# A minibinder against 5-formyltetrahydrofolate cyclo-ligase

A loop phenylalanine, flanked by an aspartate and a lysine, is the landmark of this site on 5-formyltetrahydrofolate cyclo-ligase from Bacillota. All structures and binding effects here are computed, and none is measured.

Target: MKPKDALRKTLRESRDAMAQDVRLSASAKIAKNALWLASDVQRIGIYLSMKSEVDTIEIITSLLLDHKEVYLPKVQGKDLQWIRIFDFKSLKASSFGVLEPTEGESIDVCDIDLMFIPMLGFDSSLHRVGYGAGFYDRALKNYHGKKIGLCYASGYVDRIDTHPHDIPVDVVITENEIISKHL

Starting binder: DDDDDDRYRERFRDYEDYDYEENRREYLEQLRERKSELEEKAKNSSGEESERDRRIIELIEELLEILEQ

A model of the two together, with the target as the first chain:
Amino acid sequence: MKPKDALRKTLRESRDAMAQDVRLSASAKIAKNALWLASDVQRIGIYLSMKSEVDTIEIITSLLLDHKEVYLPKVQGKDLQWIRIFDFKSLKASSFGVLEPTEGESIDVCDIDLMFIPMLGFDSSLHRVGYGAGFYDRALKNYHGKKIGLCYASGYVDRIDTHPHDIPVDVVITENEIISKHL
Amino acid sequence: DDDDDDRYRERFRDYEDYDYEENRREYLEQLRERKSELEEKAKNSSGEESERDRRIIELIEELLEILEQ
């Protein structure tokens, strides 16, 4: 097992061990700060949460009602396509419960003002432990907007060994605090 | 030997004992509870706040409809 796979497993187990009501309470605190950070931008990329991930339903629904442009990811080959939604009507579930938009206008990732990024963990340098597939590292390669990680506080690790091309986020929001690099 | 770049759907593979039906049932229960909380909130509010809560309820209902199929 690669060292990063062992770290991913540990982080997933820690996240799954949180009681559902604890995860929902933490997610509500995260959502409040996420919405505050998104208040001055228009085009937002965000994931639709599944299982034990930080829940994004409140963030997505509030952004839609605040008349923001909300873009969800859809897998297209090895890349993510970013599709605008106005509601959840066009979503279709995959065999693993992943909901993806089936129609809607796409946007070049470089035109998204702010992106909320899922992660298993993070360190003090705001490098993240992702799921290992590289979709977000590829999506972020030429992306110059705001990169906001959403993670439970329990996902903090002391130090993440990174590859030279790993892209840190600008901010991580946990249920306890907003963490940014330029402090 | 390196990870394959098309592992987006593998977000669930790392849960080796993944029970798809249990996960779906838990997520549905979470959404139903959130909807119920919003319904109660909307009953105790008025004007724009109540209308906003009702629109969020409609969005959650769309998600429930998809997942219950």
């Amino acid at each position: 097992m690669k060292p990063k796979d062992a770290l991913r497993k540990t982080l997933r187990e820690s996240r799954d061990a949180m009681a559902q009501d604890v995860r929902l309470s933490a997610s509500a605190k995260i959502a409040k700060n996420a919405l505050w950070l998104a208040s001055d931008v228009q085009r937002i990329g965000i994931y639709l949460s599944m299982k034990s991930e930080v829940d994004t339903i409140e963030i997505i629904t509030s952004l839609l009602l605040d008349h923001k442009e909300v873009y969800l990811p859809k897998v297209q080959g090895k890349d993510l396509q970013w599709i605008r939604i106005f509601d959840f009507k066009s979503l279709k579930a995959s065999s693993f419960g992943v909901l993806e938009p089936t129609e809607g206008e796409s946007i070049d990732v470089c035109d998204i003002d702010l992106m909320f990024i899922p992660m298993l963990g993070f360190d003090s340098s705001l490098h993240r432990v992702g799921y290992g597939a590289g979709f977000y590292d590829r999506a972020l390669k030429n992306y110059h907007g705001k990169k906001i990680g959403l993670c439970y506080a329990s996902g903090y690790v002391d130090r993440i060994d990174t590859h030279p091309h790993d892209i840190p986020v600008d901010v991580v929001i946990t249920e306890n605090e907003i963490i940014s690099k330029h402090l | 030997d390196d990870d394959d770049d098309d592992r987006y759907r593998e977000r669930f593979r790392d849960y080796e004992d993944y029970d798809y039906e249990e996960n779906r049932r838990e997520y549905l229960e979470q959404l139903r509870e959130r909807k119920s909380e919003l319904e109660e909130k909307a009953k105790n509010s008025s004007g724009e706040e109540s209308e906003r809560d009702r629109r969020i309820i409609e969005l959650i209902e769309e998600l429930l409809e998809i997942l219950e199929q």

The binder has three helices, the third lying against that phenylalanine, target F88. Each mutant is compared with the reference, the best design so far.

## Helix 1 and its neighbours

R to M at position 7 with R to V at position 11 is predicted to leave binding about the same. In a shifted pose, binder M7 loses the arginine's faint contacts, while V11 rests on target Y131. Neither helix 1 arginine seems essential.

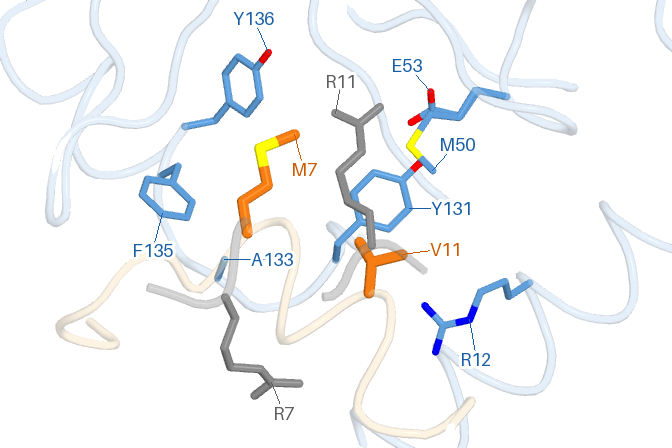
Edits at positions 7 and 11 near target Y131 and A133, with old side chains gray, new ones orange and target residues blue. Only one of the repeated predictions is pictured each time, with dashes for its possible hydrogen bonds; the text goes by what most predictions agree on, which may be fewer bonds.

D to Y at position 14 and I to Y at position 56 make no appreciable predicted difference. The binder's loop Y14 meets target R12. On helix 3, Y56 gives up target L65 for I57, E58 and a hydrogen bond to D55. Helix 2 loses contacts as the pose moves, perhaps offsetting these gains.

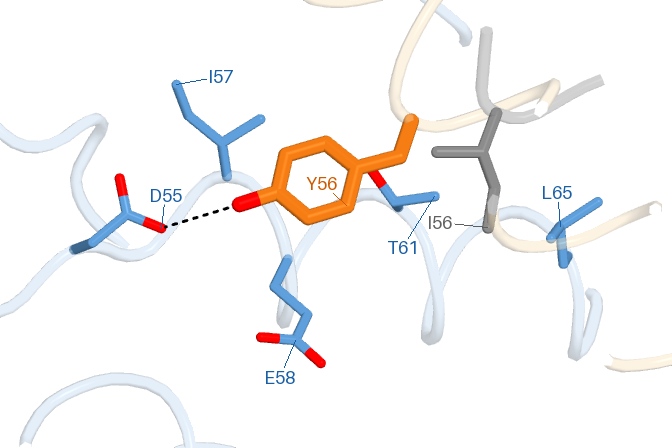
I to Y at position 56, with target D55, I57, E58, T61 and L65.

Predicted binding also holds steady with R to Q at position 11 and E to K at position 26. Binder Q11 loses a marginal contact, and position 26, on helix 2, only grazes target Q20 with either charge.

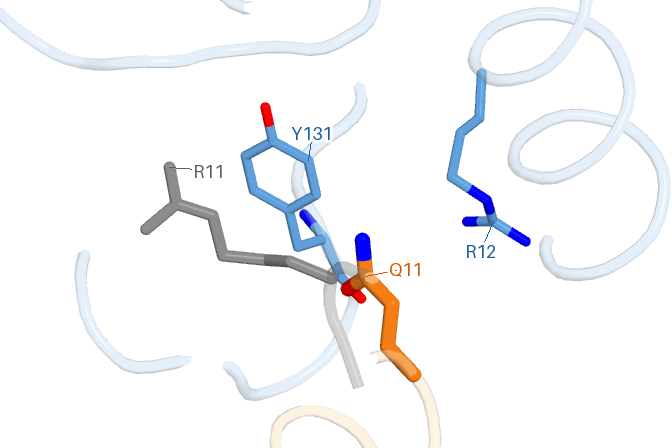
R to Q at position 11 near target R12 and Y131, with the old binder superposed.

## Around target D55 and F88

Q to K at position 30 with E to Q at position 62 is predicted to boost binding. On helix 2, binder K30 keeps its contact with target L24 and adds a salt bridge to D55. On helix 3, Q62 removes a negative charge beside target D87 and hydrogen-bonds to the backbone of K89 as well as F88. Both edits plausibly suit this acidic surface, though their shares cannot be separated. This mutant becomes the reference.

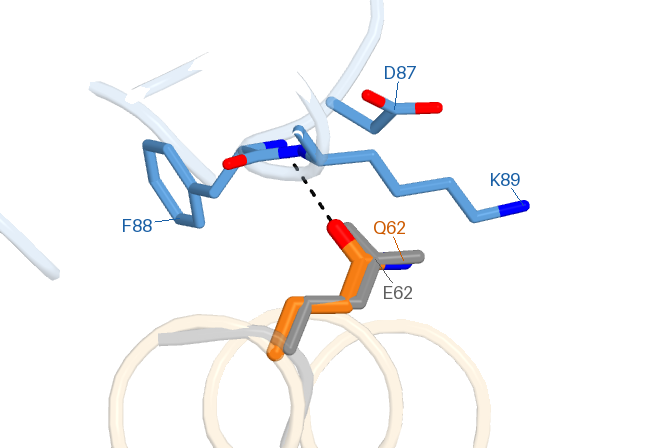
E to Q at position 62, beside target D87, F88 and K89.

With Y to H at position 18 and L to F at position 63, the binder is predicted to bind far worse. Its loop residue 18 lets go of target M50 and K51. On helix 3, F63 adds target L48, L91 and L99 to the leucine's I57 and F88, but the pose shifts. The ring may be too bulky, or the lost tyrosine may matter more.

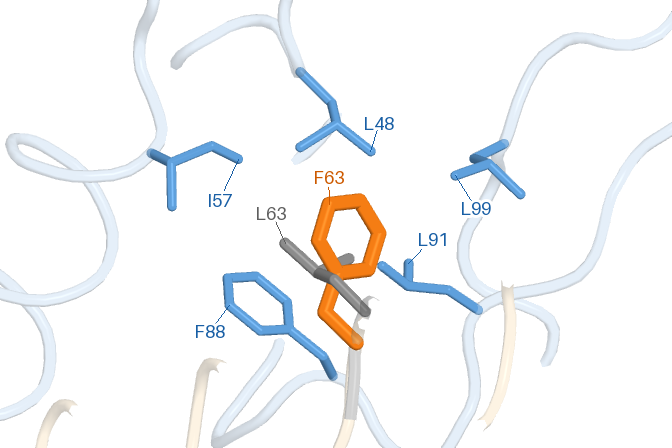
L to F at position 63, among target L48, I57, F88, L91 and L99.

D to N at position 19 plus L to F at position 59 is predicted to diminish binding. The binder's loop residue 19 makes no lasting contact either way. On helix 3, F59 reaches further, to target L64 and L65, while binder Q62 loses its hydrogen bond to target K89. The larger ring may disturb its neighbour.

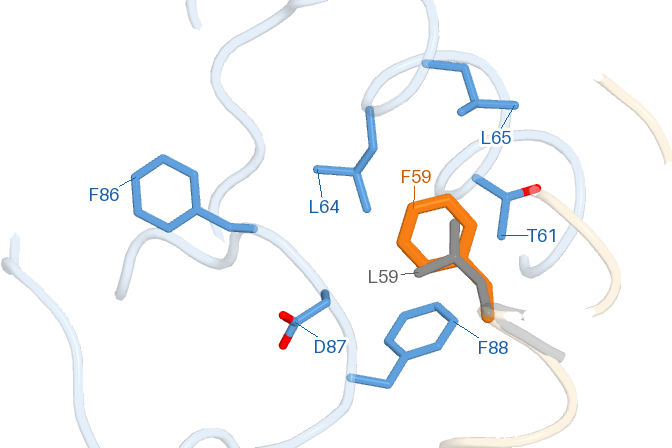
L to F at position 59, near target T61, L65 and F88.

The mutant with Y to F at position 15 and R to E at position 52 is predicted to bind worse. The binder's loop residue 15 moves from target K51 to F96. On helix 3, E52 loses the arginine's salt bridge to target D66 and most of its contact with L65, a likely cost of reversing the charge.

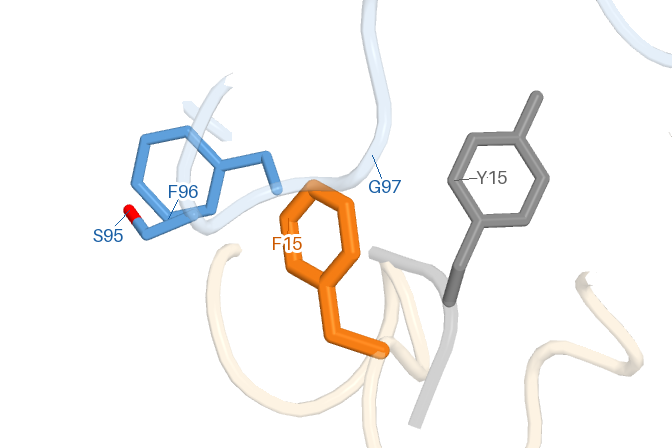
Y to F at position 15 near target F96, with the old binder superposed.

L to E at position 59 and Q to L at position 62 are predicted to diminish binding sharply. Binder E59 hydrogen-bonds to the target F88 backbone, but brings an acid against D87. Binder L62 has no amide to maintain the glutamine's backbone hydrogen bonds. The pose shifts, and binder K30 loses its salt bridge too.

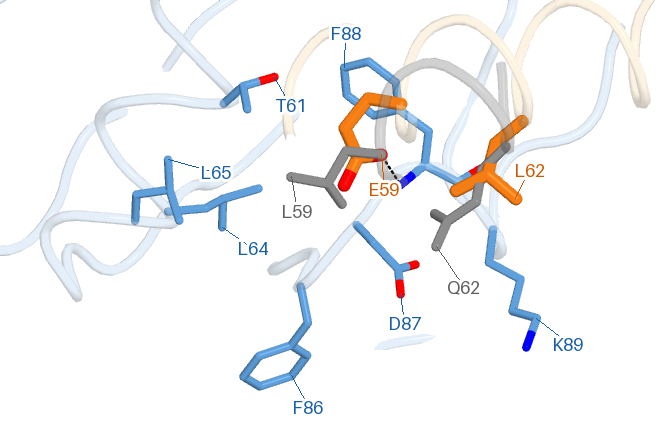
Edits at positions 59 and 62, around target D87, F88 and K89.

## Helix 1 and the target's acidic helix

E to D at position 10 with R to Y at position 11 leaves predicted binding essentially unchanged. Neither acid holds the target, and binder Y11 leans on target Y131 without evident benefit.

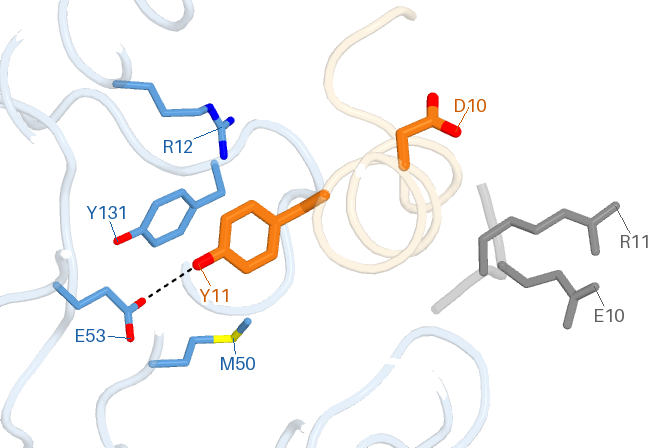
Edits at positions 10 and 11 near target Y131, with the old binder superposed.

Pairing R to E at position 34 with R to K at position 52 is predicted to diminish binding. On helix 2, binder E34 touches target L24 but sits near the like charge of D55. Binder K52 keeps target L65 yet misses D66 in the shifted pose, so positive charge alone may not replace arginine's reach.

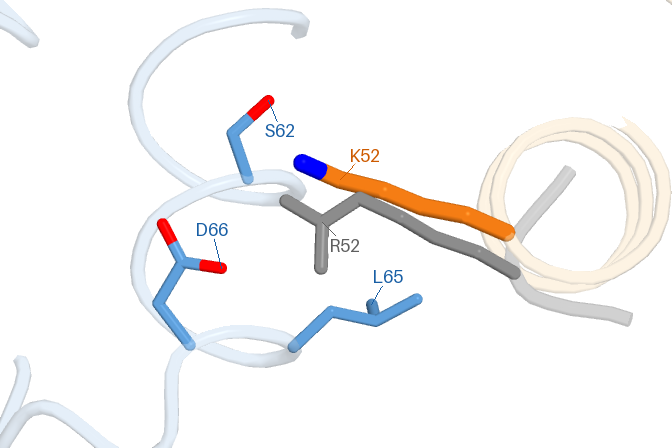
R to K at position 52, with target S62, L65 and D66.

D to E at position 4 and Y to D at position 8 have little predicted effect. Binder E4 merely brushes target R138, and position 8 has no stable contact before or after.

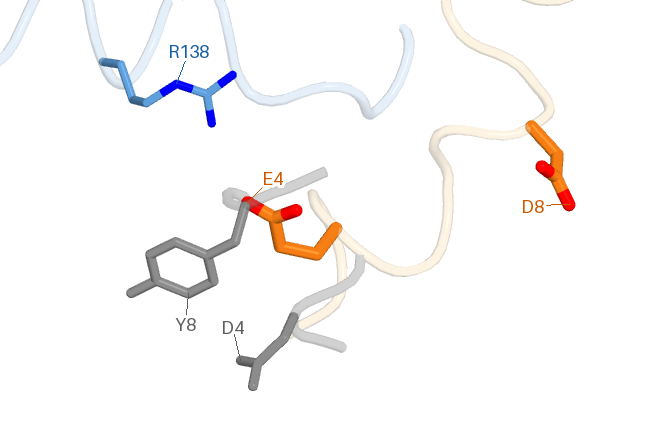
Edits at positions 4 and 8 near target R138, with the old binder superposed.

Y to I at position 8 with E to F at position 10 is predicted to bind about as well as the reference. Both positions previously lacked steady contacts; now binder I8 skims target F135 and F10 meets F96. Extra hydrophobic contact here seems to buy little.

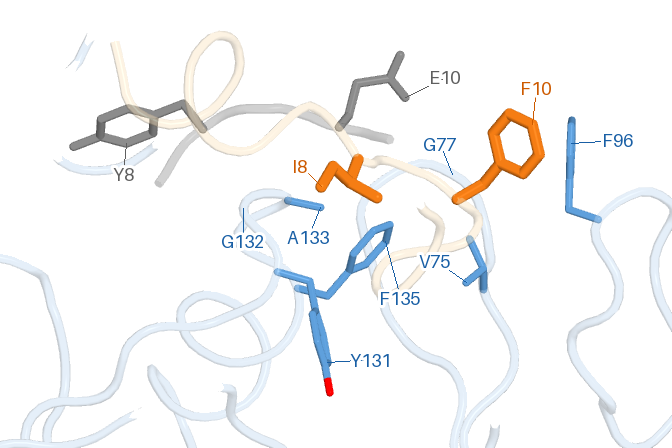
Edits at positions 8 and 10 near target F96 and F135, with the old binder superposed.

E to A at position 33 and I to L at position 60 are likewise predicted to be neutral. Binder residue 33, on helix 2, stays unengaged, and L60, on helix 3, gains only a glancing contact with target I57.

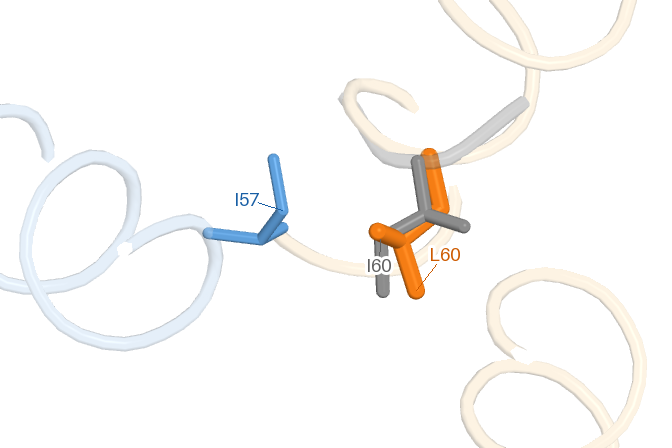
I to L at position 60, beside target I57.

The combination of R to E at position 11 and R to Q at position 52 is predicted to bind worse. Binder residue 11 remains peripheral. Binder Q52 trades target L65 and D66 for a hydrogen bond to S62, and the altered pose breaks binder K30's salt bridge. Since position 11 tolerates other replacements, position 52 is the likelier cause.

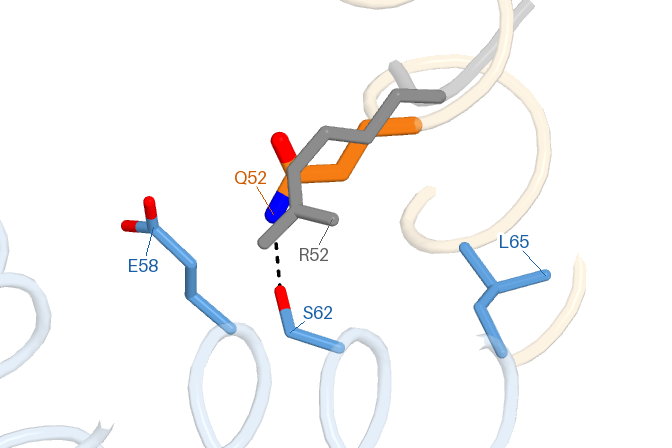
R to Q at position 52 near target S62 and L65, with the old binder superposed.

## Target F96 and the surface around I57

F to L at position 12 with Y to V at position 15 scarcely changes predicted binding. The smaller side chains loosen contacts with target F96 and K51 respectively, suggesting that neither ring is essential.

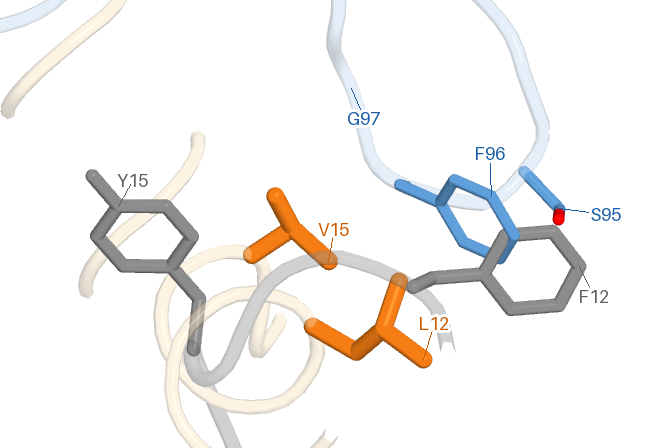
Edits at positions 12 and 15 near target F96, with the old binder superposed.

Y to F at position 27 with I to K at position 56 is predicted to bind better. On helix 2, binder F27 stays against target I57 but, lacking a hydroxyl, loses the hydrogen bonds to S49. Binder K56 keeps target L65, leaves T61, and gains a salt bridge to E58 and a hydrogen bond to S62. Lysine's greasy stem and charged tip seem suited here, although the pose shifts and neither edit is tested alone. This mutant becomes the reference.

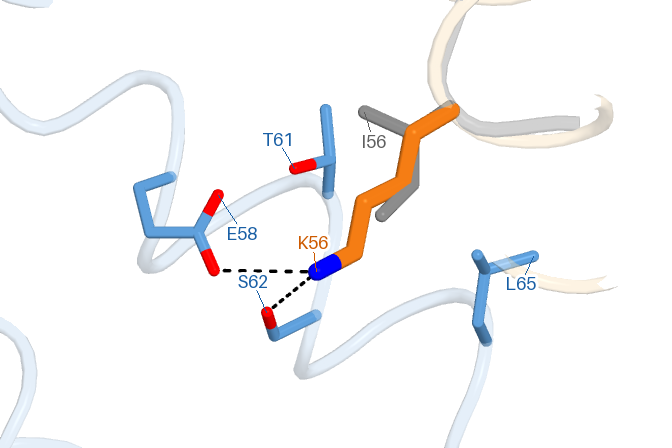
I to K at position 56, with target E58, T61, S62 and L65.

## What the target wants

The best design carries K30, Q62, F27 and K56. It is predicted to bind better than the start, with a confidently modelled interface.

Final binder: DDDDDDRYRERFRDYEDYDYEENRREFLEKLRERKSELEEKAKNSSGEESERDRRKIELIEQLLEILEQ

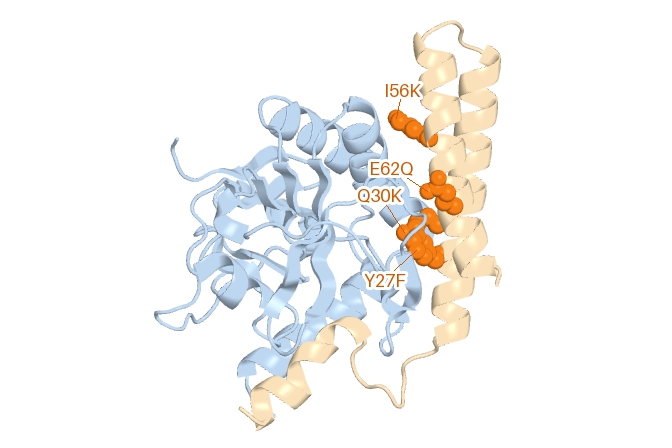
The final complex, with target pale blue, binder pale orange and changed side chains as orange spheres.

The predictions favor positive side chains facing the target's acids: binder K30 at D55, R34 and K56 at E58, and R52 at D66. Every mutant replacing R52 is predicted to bind worse, though each carries a second edit. Beside target D87, they favor a neutral amide at binder position 62 that can hydrogen-bond to the backbone.

Hydrophobic contact comes from binder F27 on target I57, and from binder L59 and L63 around target F88. Binder Y18, against target K51, also seems worth keeping, while helix 1 tolerates considerable change. The predictions argue against acids near target D55, D66 or D87, and against phenylalanine at binder positions 59 or 63, even where it touches more of the target.